# A nanobody against a strand-rich face of a minor capsid protein

A phenylalanine sits on a strand of our target, a minor capsid protein, with acidic side chains nearby and loops bordering the site. The binder is a nanobody, and residues are numbered sequentially along each chain shown. Everything said here about structures and binding comes from computational prediction, without measurement.

Target, possibly a single domain: MDFMERLKDNINSLPDLPMKLTLGYLTAKDSLVLYALPGGQVIREYYDGVKDQSLNYEIGIKTKDQQKANATLWQIQTHLEQVEELISKDSSFQFQKLRVSNKPFLSDQDEQGFFIYLLDITADLTTLKK

Starting nanobody: QVQLVESGGGLVQPGGSLRLSCAASGISFSPKLMGWYRQAPGKQRELVARSNRFGDTQYADSVKGRFTISRDNDKSTVYLQMNSLKPEDTAVYYCNIRYVKEGGSGLYDSWGQGTQVTVSS

A model of the two together, with the target as the first chain:
Amino acid sequence: MDFMERLKDNINSLPDLPMKLTLGYLTAKDSLVLYALPGGQVIREYYDGVKDQSLNYEIGIKTKDQQKANATLWQIQTHLEQVEELISKDSSFQFQKLRVSNKPFLSDQDEQGFFIYLLDITADLTTLKK
Amino acid sequence: QVQLVESGGGLVQPGGSLRLSCAASGISFSPKLMGWYRQAPGKQRELVARSNRFGDTQYADSVKGRFTISRDNDKSTVYLQMNSLKPEDTAVYYCNIRYVKEGGSGLYDSWGQGTQVTVSS
Repeated sequence: MDFMERLKDNINSLPDLPMKLTLGYLTAKDSLVLYALPGGQVIREYYDGVKDQSLNYEIGIKTKDQQKANATLWQIQTHLEQVEELISKDSSFQFQKLRVSNKPFLSDQDEQGFFIYLLDITADLTTLKK
Repeated sequence: QVQLVESGGGLVQPGGSLRLSCAASGISFSPKLMGWYRQAPGKQRELVARSNRFGDTQYADSVKGRFTISRDNDKSTVYLQMNSLKPEDTAVYYCNIRYVKEGGSGLYDSWGQGTQVTVSS
């Protein structure tokens, strides 16, 4: 299912994003990342194998500029609240809705002076069989 | 090996109180972020409350004013005081931590097994 790739490309379309978002986890340096969280659910399953699902994701930013970290996640949140459509390139999902489940929040400041902020989102998708 | 031990769940009447605790072990440093999530049958897992090691907190709107998160950084333990409990609070409550491994650069997470909270008359 290519949903995370489509979401990554959608976020990276923002014209003033200070760094590219990548799929994966935070690194030792400045990074902006998207990864899946557990605790999703199948809401409804049809006899043809089509499923309505809610899936959880998190966007993390790590940088020494605290103001940039916070502002970047608020910019992404504002953008995502207005996304009405994401189109699968391999017909693996149909987009229903994207929700911000938890607003930007400071996770930590590490010993090297990096700030880590987190933004949580939920995607309501219909997954197409196979 | 990171291990999370949750306790304090149970059955309680509406308007009652419970205190959850979760102790983290098998980590070299205090967790960066500790929190509580919950999942009711037929629903997705949602944040209840979380706290960074500086005392900043974030609460779900549905629990503000009724639940209080606190943590003991020296014991790597997080607590959730749940007051004025409602049937809508019935769920499995999961402890979550975000931490770094010694010598590592990443932010890792770990989840508890969950503790049942049931609010009914």

Each step edits the current lead, the best design so far, and is judged against it.

## The central strands

When introduced into this binder, tyrosine in place of Leu33 is predicted to impair binding severely. This CDR1 leucine rests against the target's Phe105 and Ser107, whereas the variant cannot be placed reliably on the target. A rigid ring with a hydroxyl may be too bulky here.

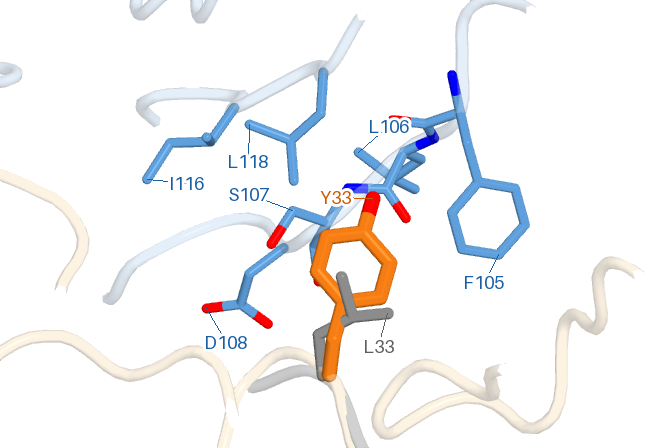
Tyrosine (orange) in place of Leu33 (gray), overlaid on the earlier pose, with target residues including Phe105 and Ser107 in blue. Only one of the repeated predictions is pictured each time, with dashes for its possible hydrogen bonds; a bond that most other predictions lack is treated as absent in the text.

Valine in place of Arg98, in CDR3, gives a binder likely to be far looser than the current lead. The arginine forms a salt bridge with the target's Glu58. Valine has neither the charge nor the reach for this, and no dependable complex emerges.

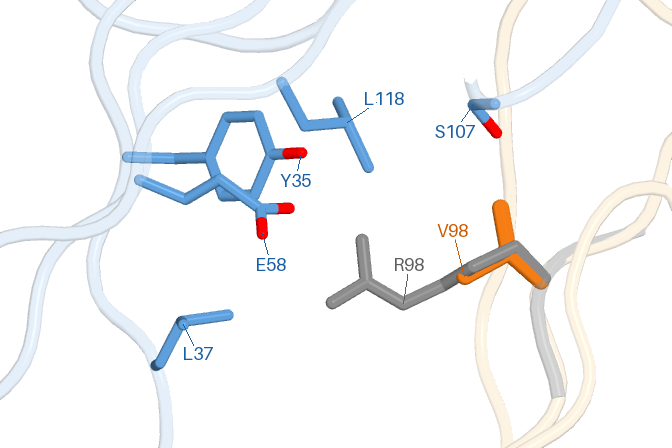
Valine in place of Arg98, overlaid on the earlier pose near the target's Tyr35 and Glu58.

Glutamate in place of Arg98 may render the binder much less potent. Its binding geometry is again uncertain. Glutamate is longer than valine and polar, but it would bring a negative charge toward the target's Glu58, so polarity alone seems insufficient.

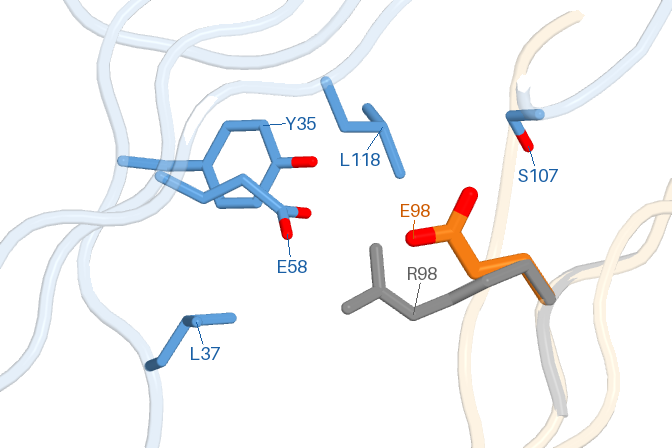
Glutamate in place of Arg98, overlaid on the earlier pose near the target's Leu37 and Glu58.

Serine in place of Asn52, in CDR2, is computed to be strongly unfavorable. The asparagine hydrogen-bonds to the backbone of the target's Leu106, while the variant has no well-defined position. Serine can form hydrogen bonds too, but may be too short to make this one.

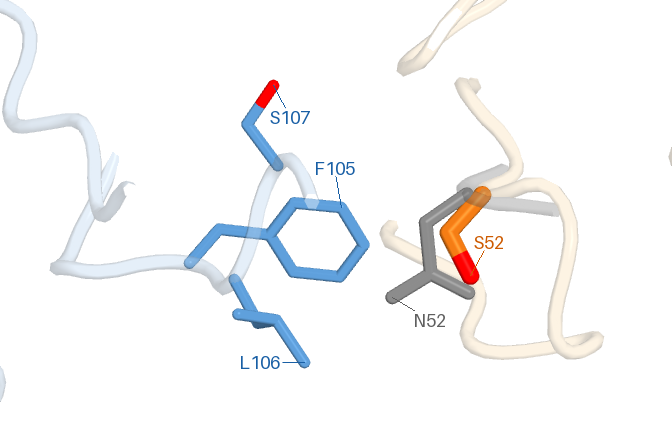
Serine in place of Asn52, overlaid on the earlier pose beside target residues Phe105 to Ser107.

The variant with glutamine in place of Arg50 shows greatly reduced predicted binding. This CDR2 arginine lies against the target's Phe105 and pairs with its Asp120. Glutamine is shorter and neutral, so the missing salt bridge may be why no convincing complex forms.

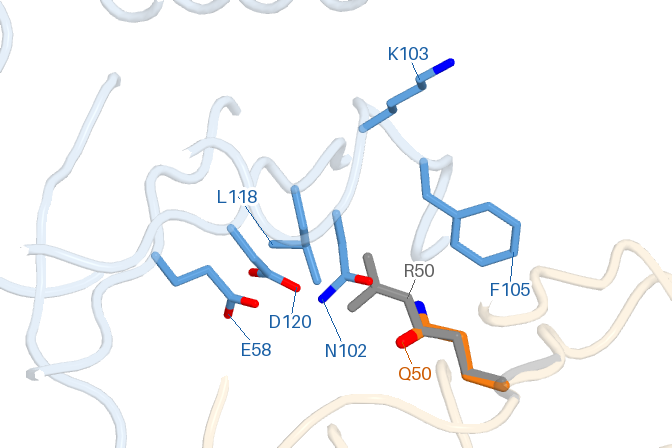
Glutamine in place of Arg50, overlaid on the earlier pose near the target's Phe105 and Asp120.

## Around the target's Asp108

In modelled binding, isoleucine in place of Arg53 makes the binder far inferior to the current lead. This CDR2 arginine makes a salt bridge to the target's Asp108 and a hydrogen bond to the backbone of its Gln109. A hydrocarbon side chain can do neither, and the variant's placement is unreliable.

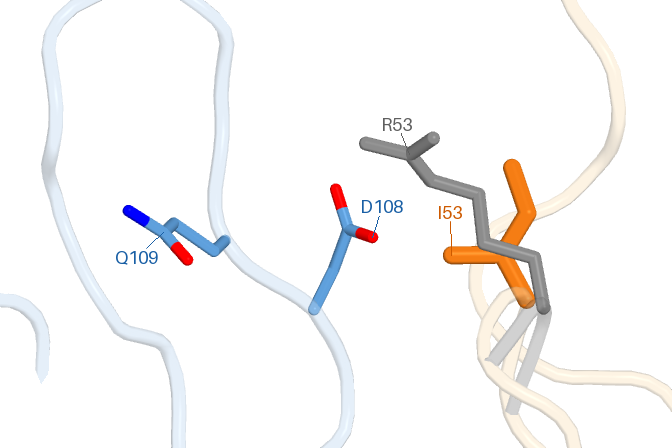
Isoleucine in place of Arg53, overlaid on the earlier pose beside the target's Asp108 and Gln109.

Introducing leucine in place of Lys32, in CDR1, is expected to impair binding sharply. The lysine both leans on the target's Asp108 and forms a salt bridge with it. Leucine offers packing without charge and yields no trustworthy pose, suggesting that this aspartate needs both basic partners.

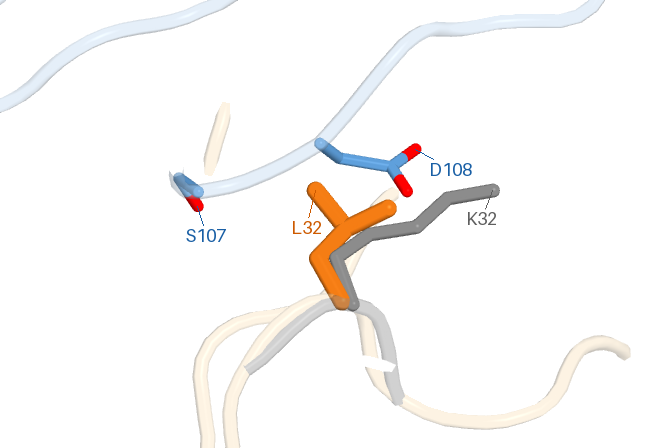
Leucine in place of Lys32, overlaid on the earlier pose near the target's Ser107 and Asp108.

## The CDR3 and CDR2 loops

With glutamate in place of Lys101, in CDR3, the binder is likely tighter than the current lead. Neither residue touches the target consistently, so the contacts do not explain the gain. Glu101 is carried forward.

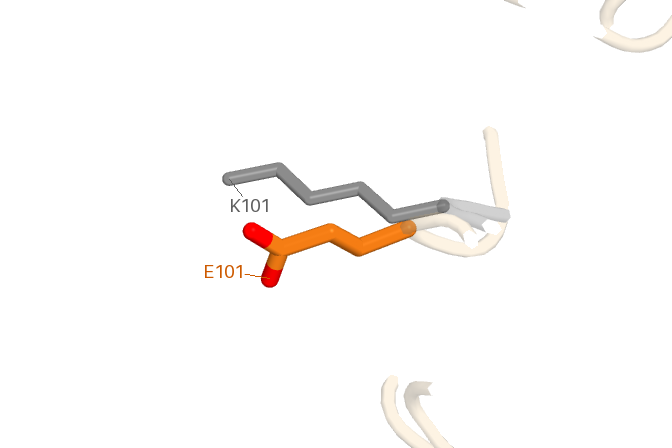
Glutamate in place of Lys101, with no target residue near enough to draw.

Serine in place of Asn52, now alongside Glu101, may leave the binder far less potent than the current lead. The asparagine still bonds to the backbone of the target's Leu106, and the serine variant again finds no secure position. The change in CDR3 evidently does not compensate.

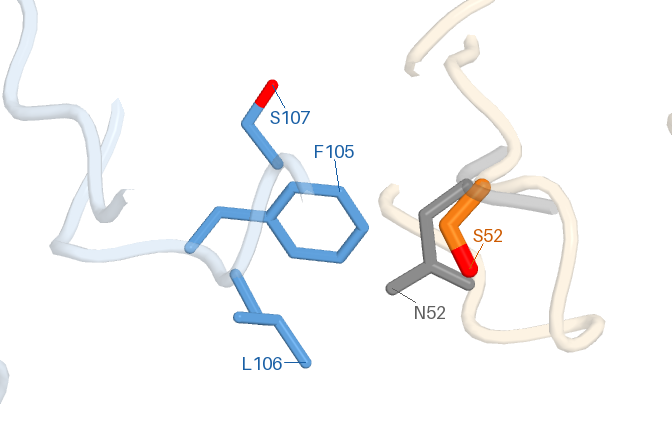
Serine in place of Asn52, overlaid on the Glu101 design's pose near the target's Leu106.

Phenylalanine in place of Leu107, in CDR3, is predicted to be favorable. The leucine touches the target's Leu26, whereas the phenylalanine settles against its Tyr25 and Tyr35. A broad aromatic ring plausibly fits these tyrosines well, and the binder's Phe107 joins the current lead.

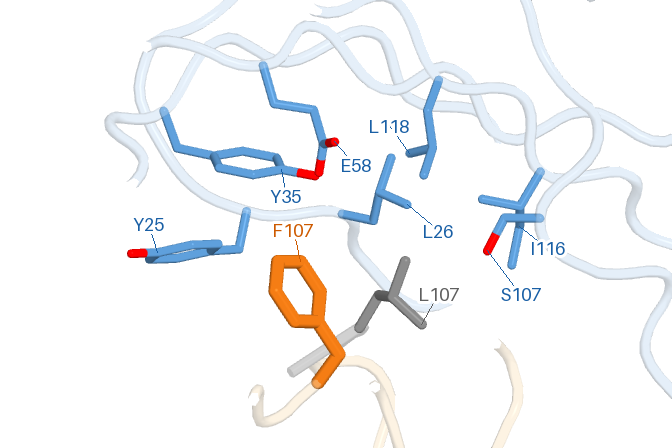
Phenylalanine in place of Leu107, among the target's Tyr25, Leu26 and Tyr35.

The variant with glycine in place of Arg53 shows much weaker computed binding. The links from this position to the target's Asp108 and Gln109 disappear, and the nanobody shifts. Its Phe54 leaves those residues for the target's Leu106, which its Asn52 now also packs against. At the target's Asn102, the binder's Leu47 loses touch and its Gln58 gains a hydrogen bond. Taken with isoleucine, this suggests that the arginine's polar contacts hold the loop in position.

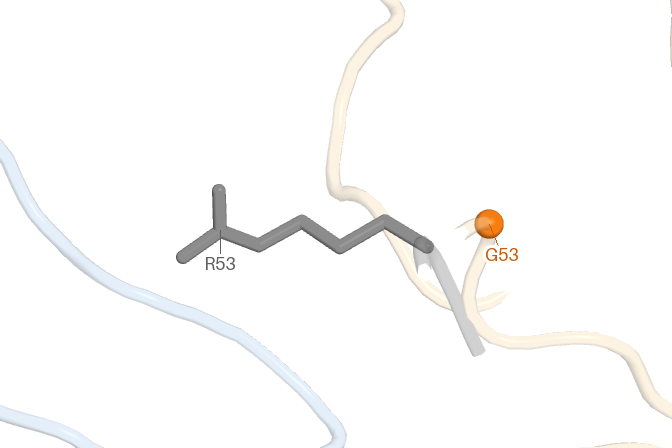
Glycine in place of Arg53, with the earlier binder overlaid on the new pose and no target residue close enough to draw.

Asparagine in place of Ser105, in CDR3, presumably leaves binding on par with the current lead. The serine lies against the target's Thr27, and asparagine touches Ala28 as well. The extra touch at this loop seems to add little, so serine stays.

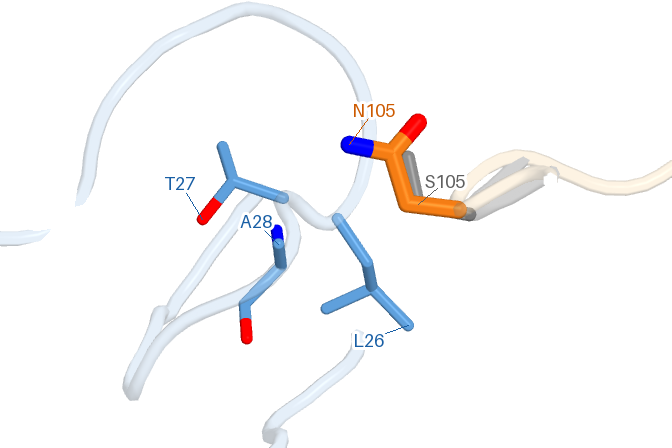
Asparagine in place of Ser105, beside the target's Leu26, Thr27 and Ala28.

When placed in CDR2, methionine in place of Thr57 is predicted to improve binding. Both residues only graze the target's Phe105, so local contacts offer no explanation. In the framework, the binder's Gln44 gains packing against the target's Ser54, and the backbone of its Arg45 gains a hydrogen bond to the target's Asn56. Any benefit may therefore be indirect. Met57 is kept.

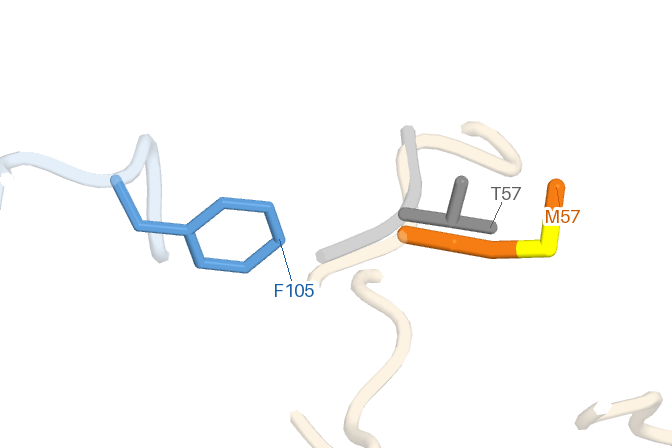
Methionine in place of Thr57, near the target's Phe105.

## The target's Glu58 and Gln109

Serine in place of Arg98 gives a binder expected to be far looser than the current lead. Here the arginine hydrogen-bonds to the target's Tyr35 as well as pairing with its Glu58, while the serine variant has no credible pose. Valine, glutamate and serine all lack a long, positively charged side chain, the likely requirement.

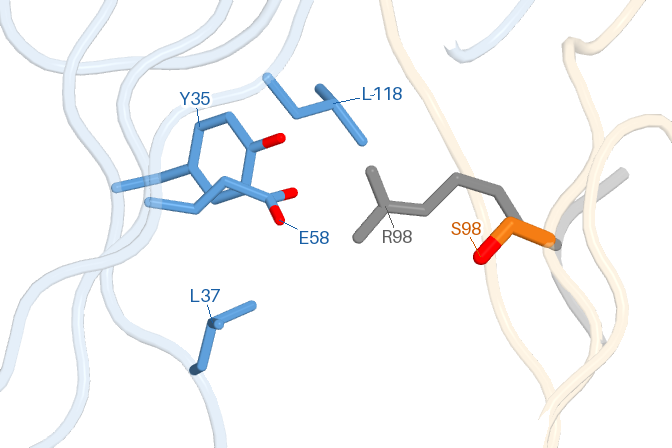
Serine in place of Arg98, overlaid on the earlier pose near the target's Tyr35 and Glu58.

Tryptophan in place of Phe54, in CDR2, may render the binder less potent. Phenylalanine lies against the target's Asp108 and Gln109, but tryptophan only brushes Gln109, and the binder's Leu33 loses contact with the target's Ser107. The larger ring probably seats poorly, and phenylalanine stays.

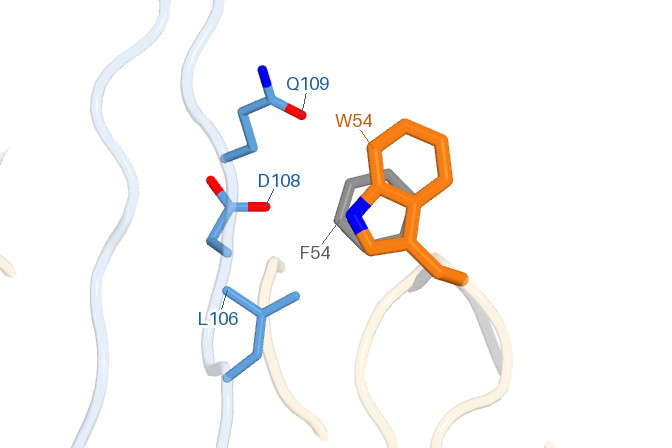
Tryptophan in place of Phe54, near the target's Leu106, Asp108 and Gln109.

## The whole interface

The best design carries Met57, Glu101 and Phe107. It is predicted to bind far better than the starting nanobody, with a confidently modelled interface.

Its sequence: QVQLVESGGGLVQPGGSLRLSCAASGISFSPKLMGWYRQAPGKQRELVARSNRFGDMQYADSVKGRFTISRDNDKSTVYLQMNSLKPEDTAVYYCNIRYVEEGGSGFYDSWGQGTQVTVSS

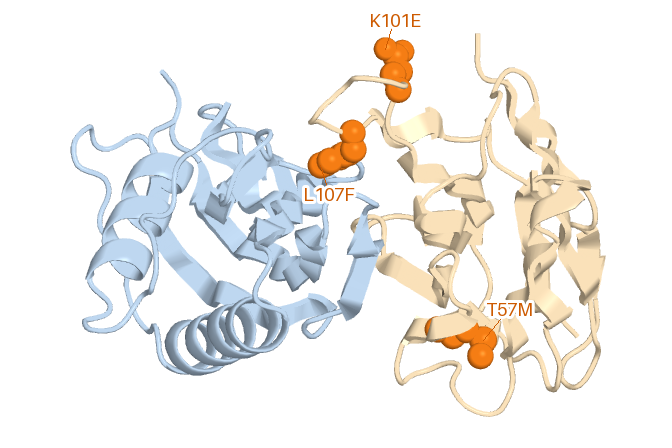
The final complex, with the target pale blue, the binder pale orange and the changed side chains as orange spheres.

The predictions favor long, positive side chains facing the target's acids: Lys32 and Arg53 at Asp108, Arg98 at Glu58, and Arg50 at Asp120 and, in this design, Glu58 too. They also favor asparagine at binder position 52 for the target's Leu106 backbone, leucine at 33 against its Ser107, and phenylalanines at 54 and 107, the latter against its Tyr25 and Tyr35.

The binder's Arg50, Asp56 and Gln58 cover the target's Phe105, and framework residues meet the loop around its Gly39, though of these only Arg50 is tested. Met57 and Glu101 are favored for unclear reasons, and binder position 105 accepts serine or asparagine. The predictions advise against removing the interface's positive charges, shortening Asn52, or putting bulkier rings at binder positions 33 and 54.